# A minibinder at the surface of LktC

The starting design was a 79-residue minibinder with an N-terminal loop and three helices, modelled against the leukotoxin-activating lysine-acyltransferase LktC of Mannheimia haemolytica serotype A1. All structures and binding outcomes here were computed, not measured.

Target: MNQSYFNLLGNITWLWMNSSLHKEWSCELLARNVIPAIENEQYMLLIDNGIPIAYCSWADLNLETEVKYIKDINSLTPEEWQSGDRRWIIDWVAPFGHSQLLYKKMCQKYPDMIVRSIRFYPKQKELGKIAYFKGGKLDKKTAKKRFDTYQEELATALKNEFNFIKK

Starting design: WETYNPQDPESRRRMVLLVQIQILIEGLELLAPDSPDAREAVRRLREARRELAAGGSIDAAQEVALAAYRVLQAVVPAG

In silico complex, binder last:
Amino acid sequence: MNQSYFNLLGNITWLWMNSSLHKEWSCELLARNVIPAIENEQYMLLIDNGIPIAYCSWADLNLETEVKYIKDINSLTPEEWQSGDRRWIIDWVAPFGHSQLLYKKMCQKYPDMIVRSIRFYPKQKELGKIAYFKGGKLDKKTAKKRFDTYQEELATALKNEFNFIKK
Amino acid sequence: WETYNPQDPESRRRMVLLVQIQILIEGLELLAPDSPDAREAVRRLREARRELAAGGSIDAAQEVALAAYRVLQAVVPAG
């Protein structure tokens, strides 16, 4: 690890500290969610005048690993973040109002990709729903067909492995 | 219950169940849209999800999810 690595970690940690969702989370959770993103280069960090303003990270999963993630959101190993091509947003931190800019930058960088994200918004009945994002050049009908295929495959994979965490 | 807290086992269990219920709803709607059993399971899942998200009983929502899971197993071909 070098000084650039620690500068990245510091920038992302500062965004976490200013996030109402993340600021109470442990250092262990910070390490689990952020270190793989930095090491695998599976993140986008926006900086304005030397100050971090937005960050997101993603994992690219195969179906087996996607099932694991759905059954335990915090279960992924660093290697599993690169297990396939089924992309999930792992973290999204824009505490100063730059979420739309972050979204625009991601759609420009990946114009043909589809991405899913679990909603963690407090005080909303949207908690646990899946948000579906498409790249800037992918048409809506094609994106919907690919998302429907993903959700059919996921539901089918769960039919024999559905796990309800008990107590 | 107001904010997802991954350091709290109950909060984690609630979030995972919310996500799994959503996947069950979407799966039943995609795989068996014309099945009366699947439509009823989806109706019950939507009610349970709403109650769970509002802080309702995790165990009650889990029982609805288990019942819907059995419906999903019945409508997906064996393979």
């Amino acid at each position: 690890m070098n000084q650039s690595y620690f500068n990245l970690l510091g920038n992302i940690t500062w965004l976490w500290m200013n996030s109402s969702l993340h600021k109470e989370w442990s250092c262990e959770l910070l390490a689990r969610n952020v270190i793989p993103a930095i090491e695998n280069e599976q993140y986008m960090l926006l900086i304005d005048n030397g100050i971090p303003i937005a960050y997101c990270s993603w994992a690219d999963l195969n179906l087996e690993t996607e099932v694991k993630y759905i059954k335990d959101i915090n279960s992924l190993t660093p290697e599993e973040w690169q297990s396939g091509d089924r992309r999930w947003i792992i973290d999204w931190v824009a505490p100063f109002g730059h979420s739309q800019l972050l979204y625009k930058k991601m759609c420009q960088k990946y114009p043909d990709m589809i991405v899913r994200s679990i909603r963690f918004y407090p005080k909303q009945k949207e908690l646990g729903k899946i948000a579906y994002f498409k790249g800037g050049k992918l048409d809506k009908k094609t994106a919907k067909k690919r998302f429907d295929t993903y959700q059919e495959e996921l539901a089918t994979a769960l039919k024999n492995e559905f796990n309800f965490i008990k107590k | 219950w107001e904010t997802y807290n991954p350091q709290d086992p109950e909060s984690r269990r609630r979030m995972v169940l919310l996500v799994q219920i959503q996947i069950l709803i979407e799966g039943l709607e995609l795989l068996a849209p014309d099945s009366p059993d699947a439509r009823e399971a989806v109706r019950r899942l939507r009610e349970a999800r709403r109650e769970l998200a509002a802080g309702g009983s995790i165990d009650a929502a889990q029982e609805v999810a288990l019942a819907a899971y059995r419906v999903l197993q019945a409508v997906v071909p064996a393979g």

The binder's loop lay across target Trp25, Leu29 and Phe120. Helix 1 ran through the middle of the interface, setting Val19 and Ile23 against a hydrophobic patch around target Ile70. Helix 2 reached the target backbone through Arg49, and helix 3 followed the target from Ala155 to Phe164.

## The loop and the helical face

In this binder, Tyr4His + Gln22Tyr + Arg50Gln slightly reduced predicted binding. His4 kept target Phe120 but lost the tyrosine's contact with target Trp25 and its hydrogen bond to Asn74. Tyr22 added target Ile130, and position 50 made no lasting contact either way. The smaller ring at position 4 may have been responsible, though it was not tested alone.

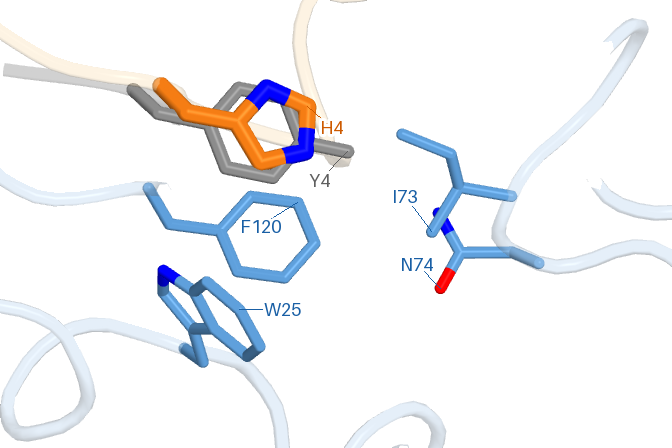
Tyr4His, with the old side chain in gray, the new in orange, and target Trp25, Ile73, Asn74 and Phe120 in blue. Each close-up shows one of several predicted models, with close polar atoms joined by dashes; some don't hold up in repeat predictions, and the text doesn't count them.

The consequence of Leu66Arg was essentially preserved binding in the model. On helix 3, the leucine had rested against target Phe164, whereas the arginine lay against target Lys166, apparently an even exchange.

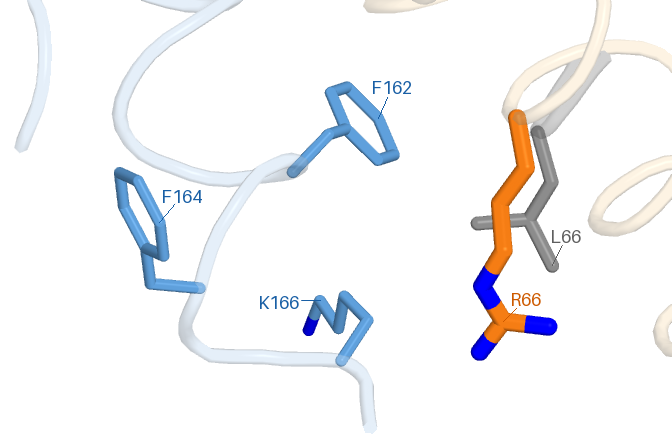
Leu66Arg near target Phe162, Phe164 and Lys166.

The mutant carrying Trp1Leu + Val19Met + Leu66Met roughly matched the starting design in predicted binding. The longer Met19 kept the valine's partners and added target Ile73 and Ile130. Position 1 moved from target Leu127 to Pro122, and position 66 from target Phe164 to Glu161 and Phe162. Wider contact in the central patch brought no net gain in this combination.

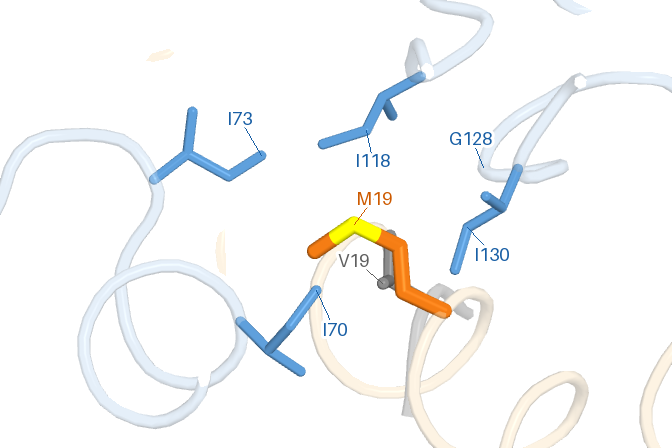
Val19Met among target Ile70, Ile73, Ile118, Gly128 and Ile130.

Pro6Met + Gln7His + Leu17Trp did not appreciably alter predicted binding. His7 reproduced the glutamine's hydrogen bonds to the backbone of target Glu24 and Ser26. Met6 added target Ile73 and Asn74, but binder Tyr4 lost target Trp25 and Asn74, perhaps offsetting this. On helix 1, position 17 exchanged target Phe164 for Phe162. The starting design remained the best design so far.

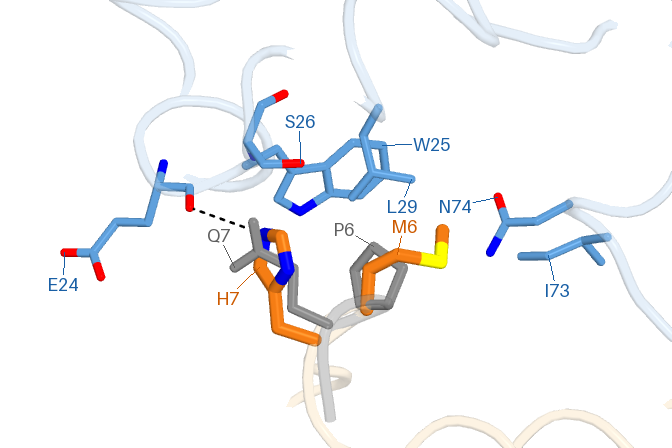
Gln7His and Pro6Met beside target Glu24, Trp25, Ser26, Leu29, Ile73 and Asn74.

## The surface around target Trp25

The predicted consequence of Tyr4Trp was slightly strengthened binding. The tryptophan gave up the hydrogen bond to target Asn74, but touched target Leu21 and Ile73 as well as Trp25 and Phe120. Its larger ring probably covered this nonpolar surface more fully. The replacement was carried forward.

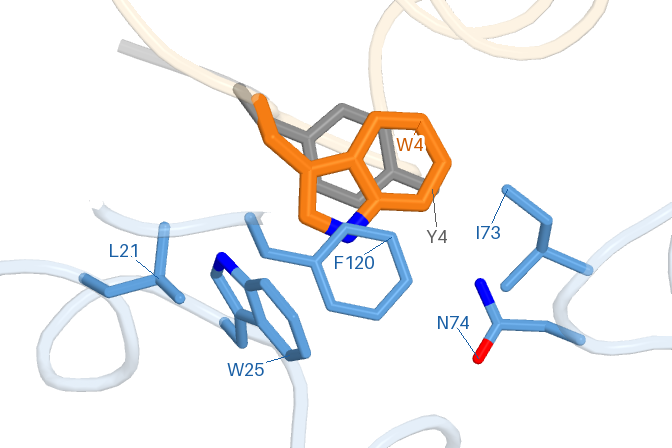
Tyr4Trp among target Leu21, Trp25, Ile73, Asn74 and Phe120.

With Asn5Leu + Gln73Asp + Gly79His, the binder underperformed the best design so far in predicted binding. Asn5 had only grazed target Trp25, while Leu5 lay against target Trp25, Leu29 and Ile73. Asp73 formed a salt bridge with target Lys159, and position 79 stayed free. However, the binder shifted and its Trp4 lost target Trp25 and Ile73, suggesting that the leucine competed with its neighbour for one surface.

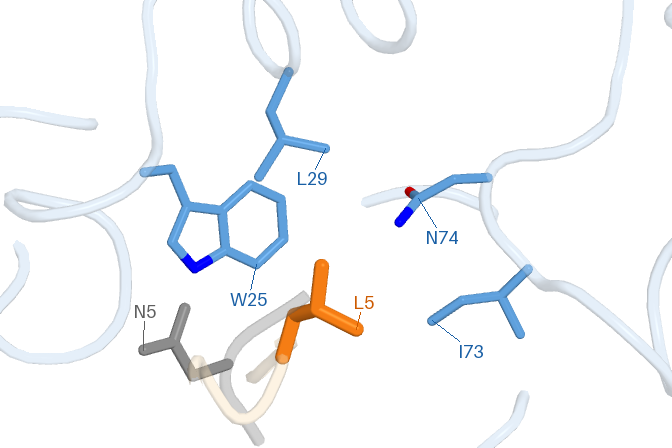
Asn5Leu beside target Trp25, Leu29, Ile73 and Asn74.

In this binder, Trp1Tyr + Trp4Leu + Gln7Leu greatly reduced predicted binding. The binder moved, Tyr1 found no stable partner, and Leu4 left the tryptophan's site for target Pro122 and Lys123. Leu7 still touched target Leu29, but its side chain could not make the glutamine's hydrogen bonds. The loop seemingly lost several anchors at once, so no single replacement could be blamed.

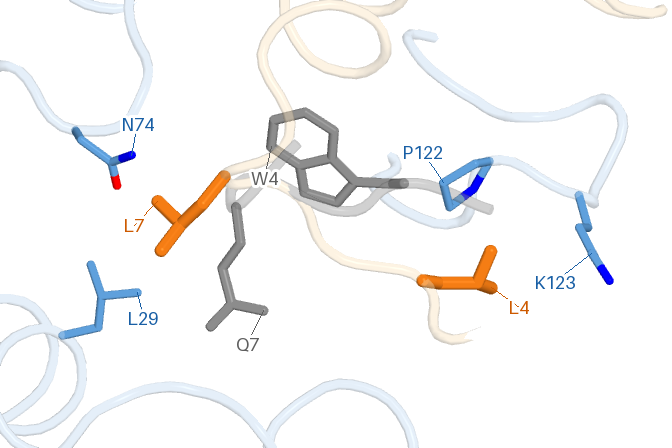
Trp4Leu and Gln7Leu, with the old binder laid onto the new pose, near target Leu29, Asn74, Pro122 and Lys123.

## Helix 1 and its flanks

The consequence of Val16Asn was slightly stronger computed binding. On helix 1, the valine had simply leaned on target Lys71. The asparagine hydrogen-bonded to target Asp72 and the backbone of Ile73, and binder Arg12 gained a salt bridge to the same aspartate. A small amide appeared to suit the polar groups of this target loop, and Asn16 was kept alongside Trp4.

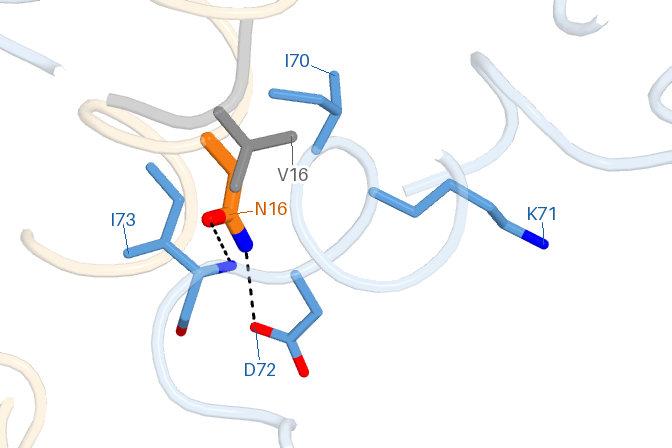
Val16Asn beside target Ile70, Lys71, Asp72 and Ile73.

The mutant carrying Trp1Tyr fell below this new best design in predicted binding. The first residue moved from target Leu127 to Pro122, and binder Trp4, Gln20 and Arg49 each lost a hydrogen bond. Covering target Leu127 may have helped seat this design, although leucine at position 1 had left it without net cost in an earlier combination.

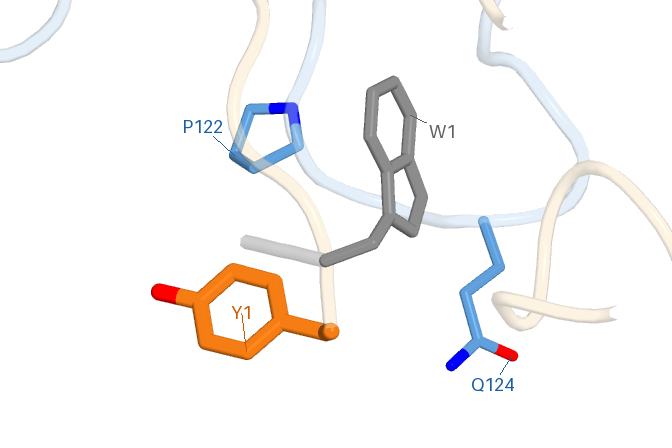
Trp1Tyr, with the old binder laid onto the new pose, near target Pro122 and Gln124.

On helix 3, Ala65Leu + Leu72Glu + Ala78Glu reduced predicted binding. Leu65 lost the alanine's contact with target Ile165. Glu72 lay against target Lys159, which the leucine had only brushed, but formed no salt bridge, and Glu78 had no lasting partner. The acids thus gained no charge pairing with the target, and the leucine may have been too bulky for its site.

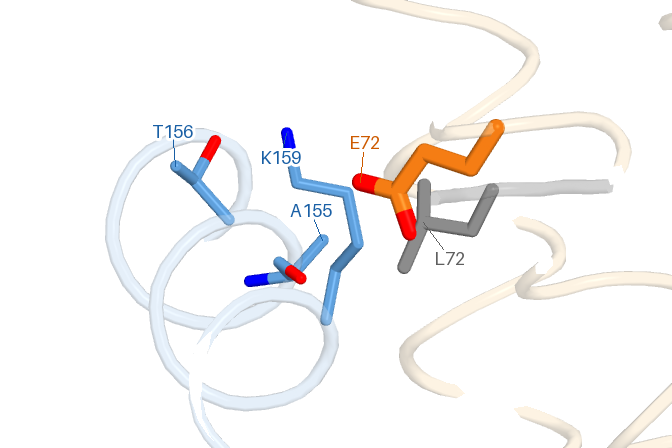
Leu72Glu near target Ala155, Thr156 and Lys159.

The predicted result of Trp4Met + Gln20Arg + Gln22Phe was greatly weakened binding. Of the tryptophan's partners, Met4 retained only target Ile73. Arg20 exchanged a hydrogen bond to the backbone of target Ile70 for one to Phe164, Phe22 added target Ile130, and binder Asn16 lost its hold on target Asp72. Removing the ring at position 4 was a plausible cause, though the helix 1 replacements could have contributed.

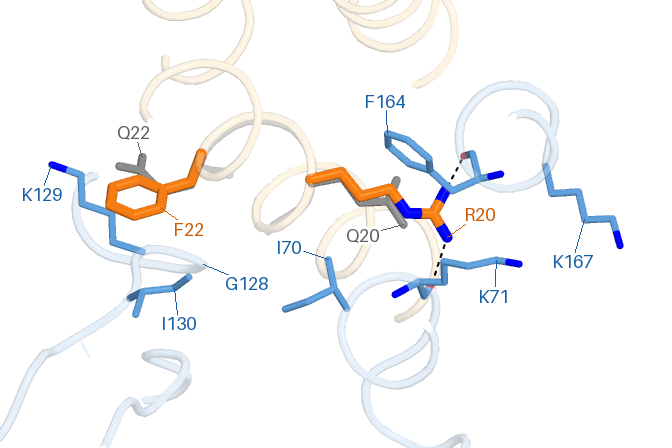
Gln20Arg and Gln22Phe with target Ile70, Lys71, Lys129, Ile130 and Phe164.

Carrying Asn16Arg + Ile23Val + Glu26Thr, the binder was predicted to underperform the best design so far. Arg16 made a salt bridge with target Asp72 but lost the hydrogen bond to the Ile73 backbone. Val23 traded target Ile130 for Leu158. Thr26 touched target Gln151 without the glutamate's hydrogen bonds to it and to Tyr132, probably for lack of reach.

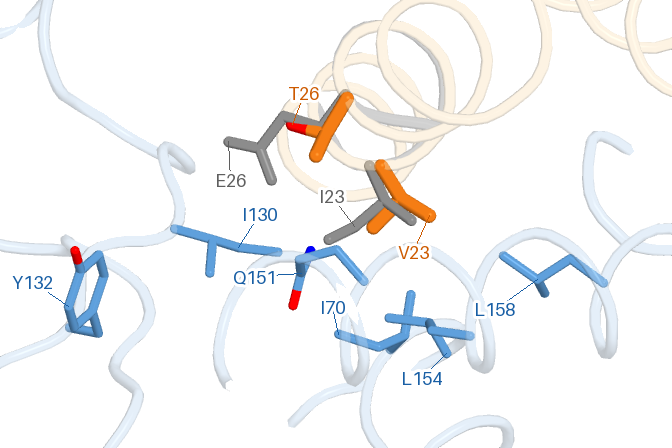
Ile23Val and Glu26Thr among target Ile70, Ile130, Tyr132, Gln151, Leu154 and Leu158.

## The aromatic site and the target's C-terminal tail

With Asn16 in place, Trp4Tyr did not noticeably alter predicted binding. The tyrosine lost target Leu21 and a backbone hydrogen bond to Trp25, but regained the hydrogen bond to target Asn74. Tryptophan's earlier small advantage therefore seemed to depend on context. The best design so far retained Trp4.

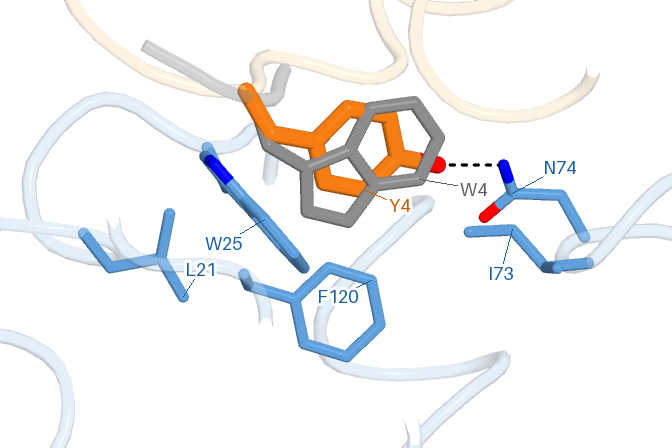
Trp4Tyr among target Leu21, Trp25, Ile73, Asn74 and Phe120.

The consequence of Trp4Tyr + Gln20Lys + Gln62Glu was slightly strengthened binding in the model. Tyr4 hydrogen-bonded to both target Asn74 and Trp25. Lys20 bonded to the backbone of target Phe164 instead of Ile70 and Lys71. Glu62 rested against target Lys166 where the glutamine had bonded to its backbone, and binder Glu63 gained a salt bridge to that lysine. Since Trp4Tyr alone had been neutral, the gain probably involved the replacements facing the tail. All three were carried forward.

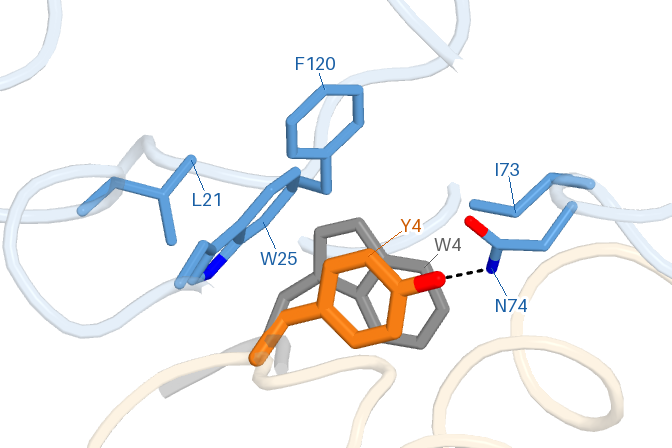
Trp4Tyr in the combined mutant, with target Leu21, Trp25, Ile73, Asn74 and Phe120.

## The edges of the interface

The mutant carrying Leu18Met about equalled the best design so far in predicted binding. On helix 1, the methionine settled against target Leu127, which the leucine had only skimmed. Meanwhile binder Val19 lost target Ile70 and binder Glu26 lost its hydrogen bond to target Gln151, possibly cancelling any benefit. Leu18 stayed.

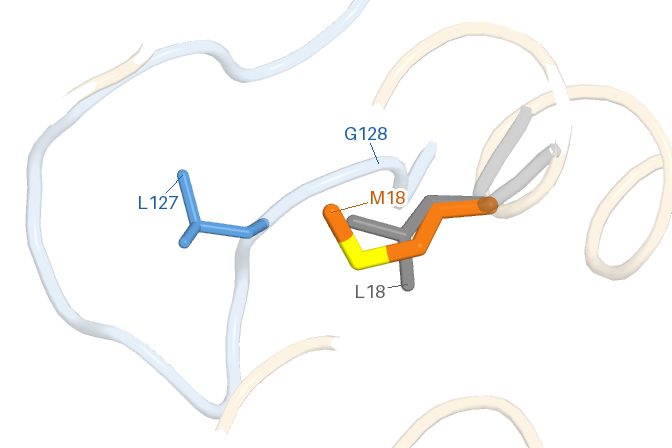
Leu18Met beside target Leu127 and Gly128.

In this binder, Pro6Ala + Gln7Tyr + Met15Arg reduced predicted binding. Ala6 lost the proline's contacts with target Trp25 and Leu29, and Tyr7 lacked the hydrogen bond to the backbone of target Ser26. Position 15 moved from target Phe120 to Ile73, while binder Tyr4 lost target Ile73 and Asn74. The tolerated Met6 and His7 had preserved the contacts at their positions, which suggested that those contacts mattered more than the exact residues.

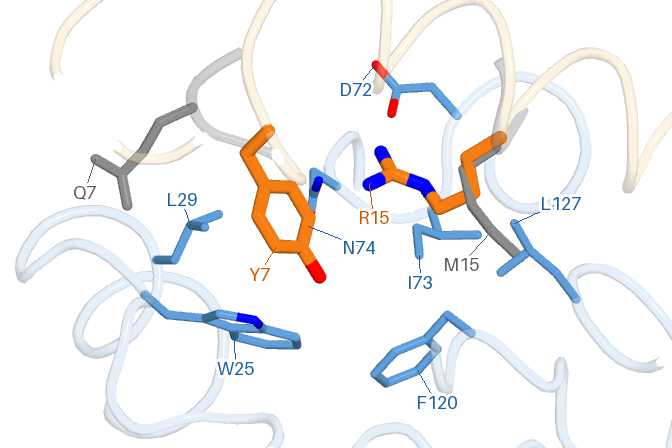
Gln7Tyr and Met15Arg near target Trp25, Leu29, Ile73, Asn74 and Phe120.

The predicted effect of Glu2Phe + Gly27Leu + Pro77Asp was slightly stronger binding. Glu2 had lacked a stable partner, whereas Phe2 took over target Leu127 from binder Trp1. On helix 1, Leu27 filled space against target Gln151 and Ala155 where glycine had offered no side chain. On helix 3, Asp77 formed a salt bridge with target Lys159, which the proline had scarcely reached. Any of these could have helped, and all were kept.

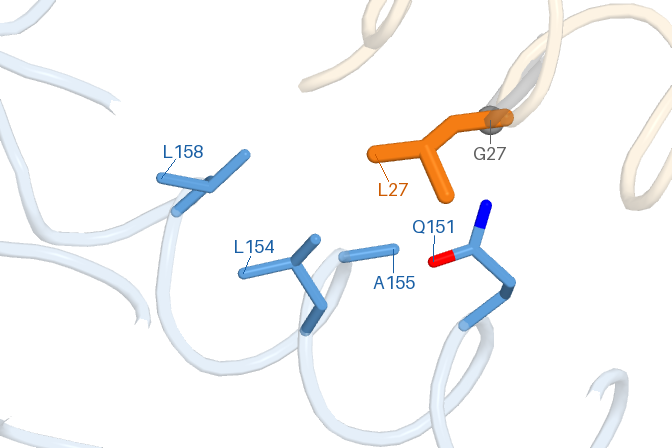
Gly27Leu beside target Gln151, Leu154, Ala155 and Leu158.

## The whole interface

This last mutant was the best overall: WFTYNPQDPESRRRMNLLVKIQILIELLELLAPDSPDAREAVRRLREARRELAAGGSIDAAEEVALAAYRVLQAVVDAG

It differed from the start by Glu2Phe + Val16Asn + Gln20Lys + Gly27Leu + Gln62Glu + Pro77Asp. Although each step was slight, its predicted binding was far better than the starting design's, and its interface was modelled with confidence.

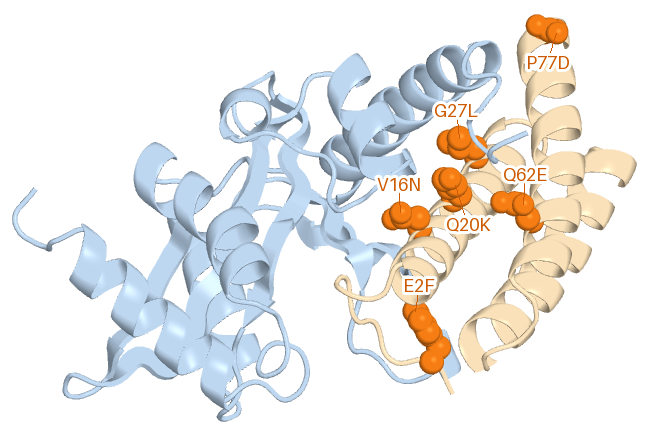
The final complex, with the target in pale blue, the binder in pale orange and the side chains that differ from the start as orange spheres.

In the binder's loop, the predictions favored tyrosine or tryptophan at position 4 against target Trp25 and Phe120, a nonpolar contact at 6 and a hydrogen-bonding side chain at 7. On helix 1, they favored asparagine at 16 facing target Asp72, hydrophobic residues at 19 and 23, and a glutamate at 26 reaching target Tyr132 and Gln151. Binder Tyr69 held helix 3 against the target's C-terminal region. Lys20 and Glu62 were favored as part of one combination, and Phe2, Leu27 and Asp77 as another, while positions 18 and 66 tolerated the replacements tried.

The predictions argued against tyrosine at position 1. With less certainty, because the replacements came in groups, they also disfavored a smaller or nonaromatic residue at 4, a competing leucine at 5, shortened side chains at 23 and 26, and helix 3 acids without a charged partner. Added contacts tended to pay off only when the existing anchors stayed in place.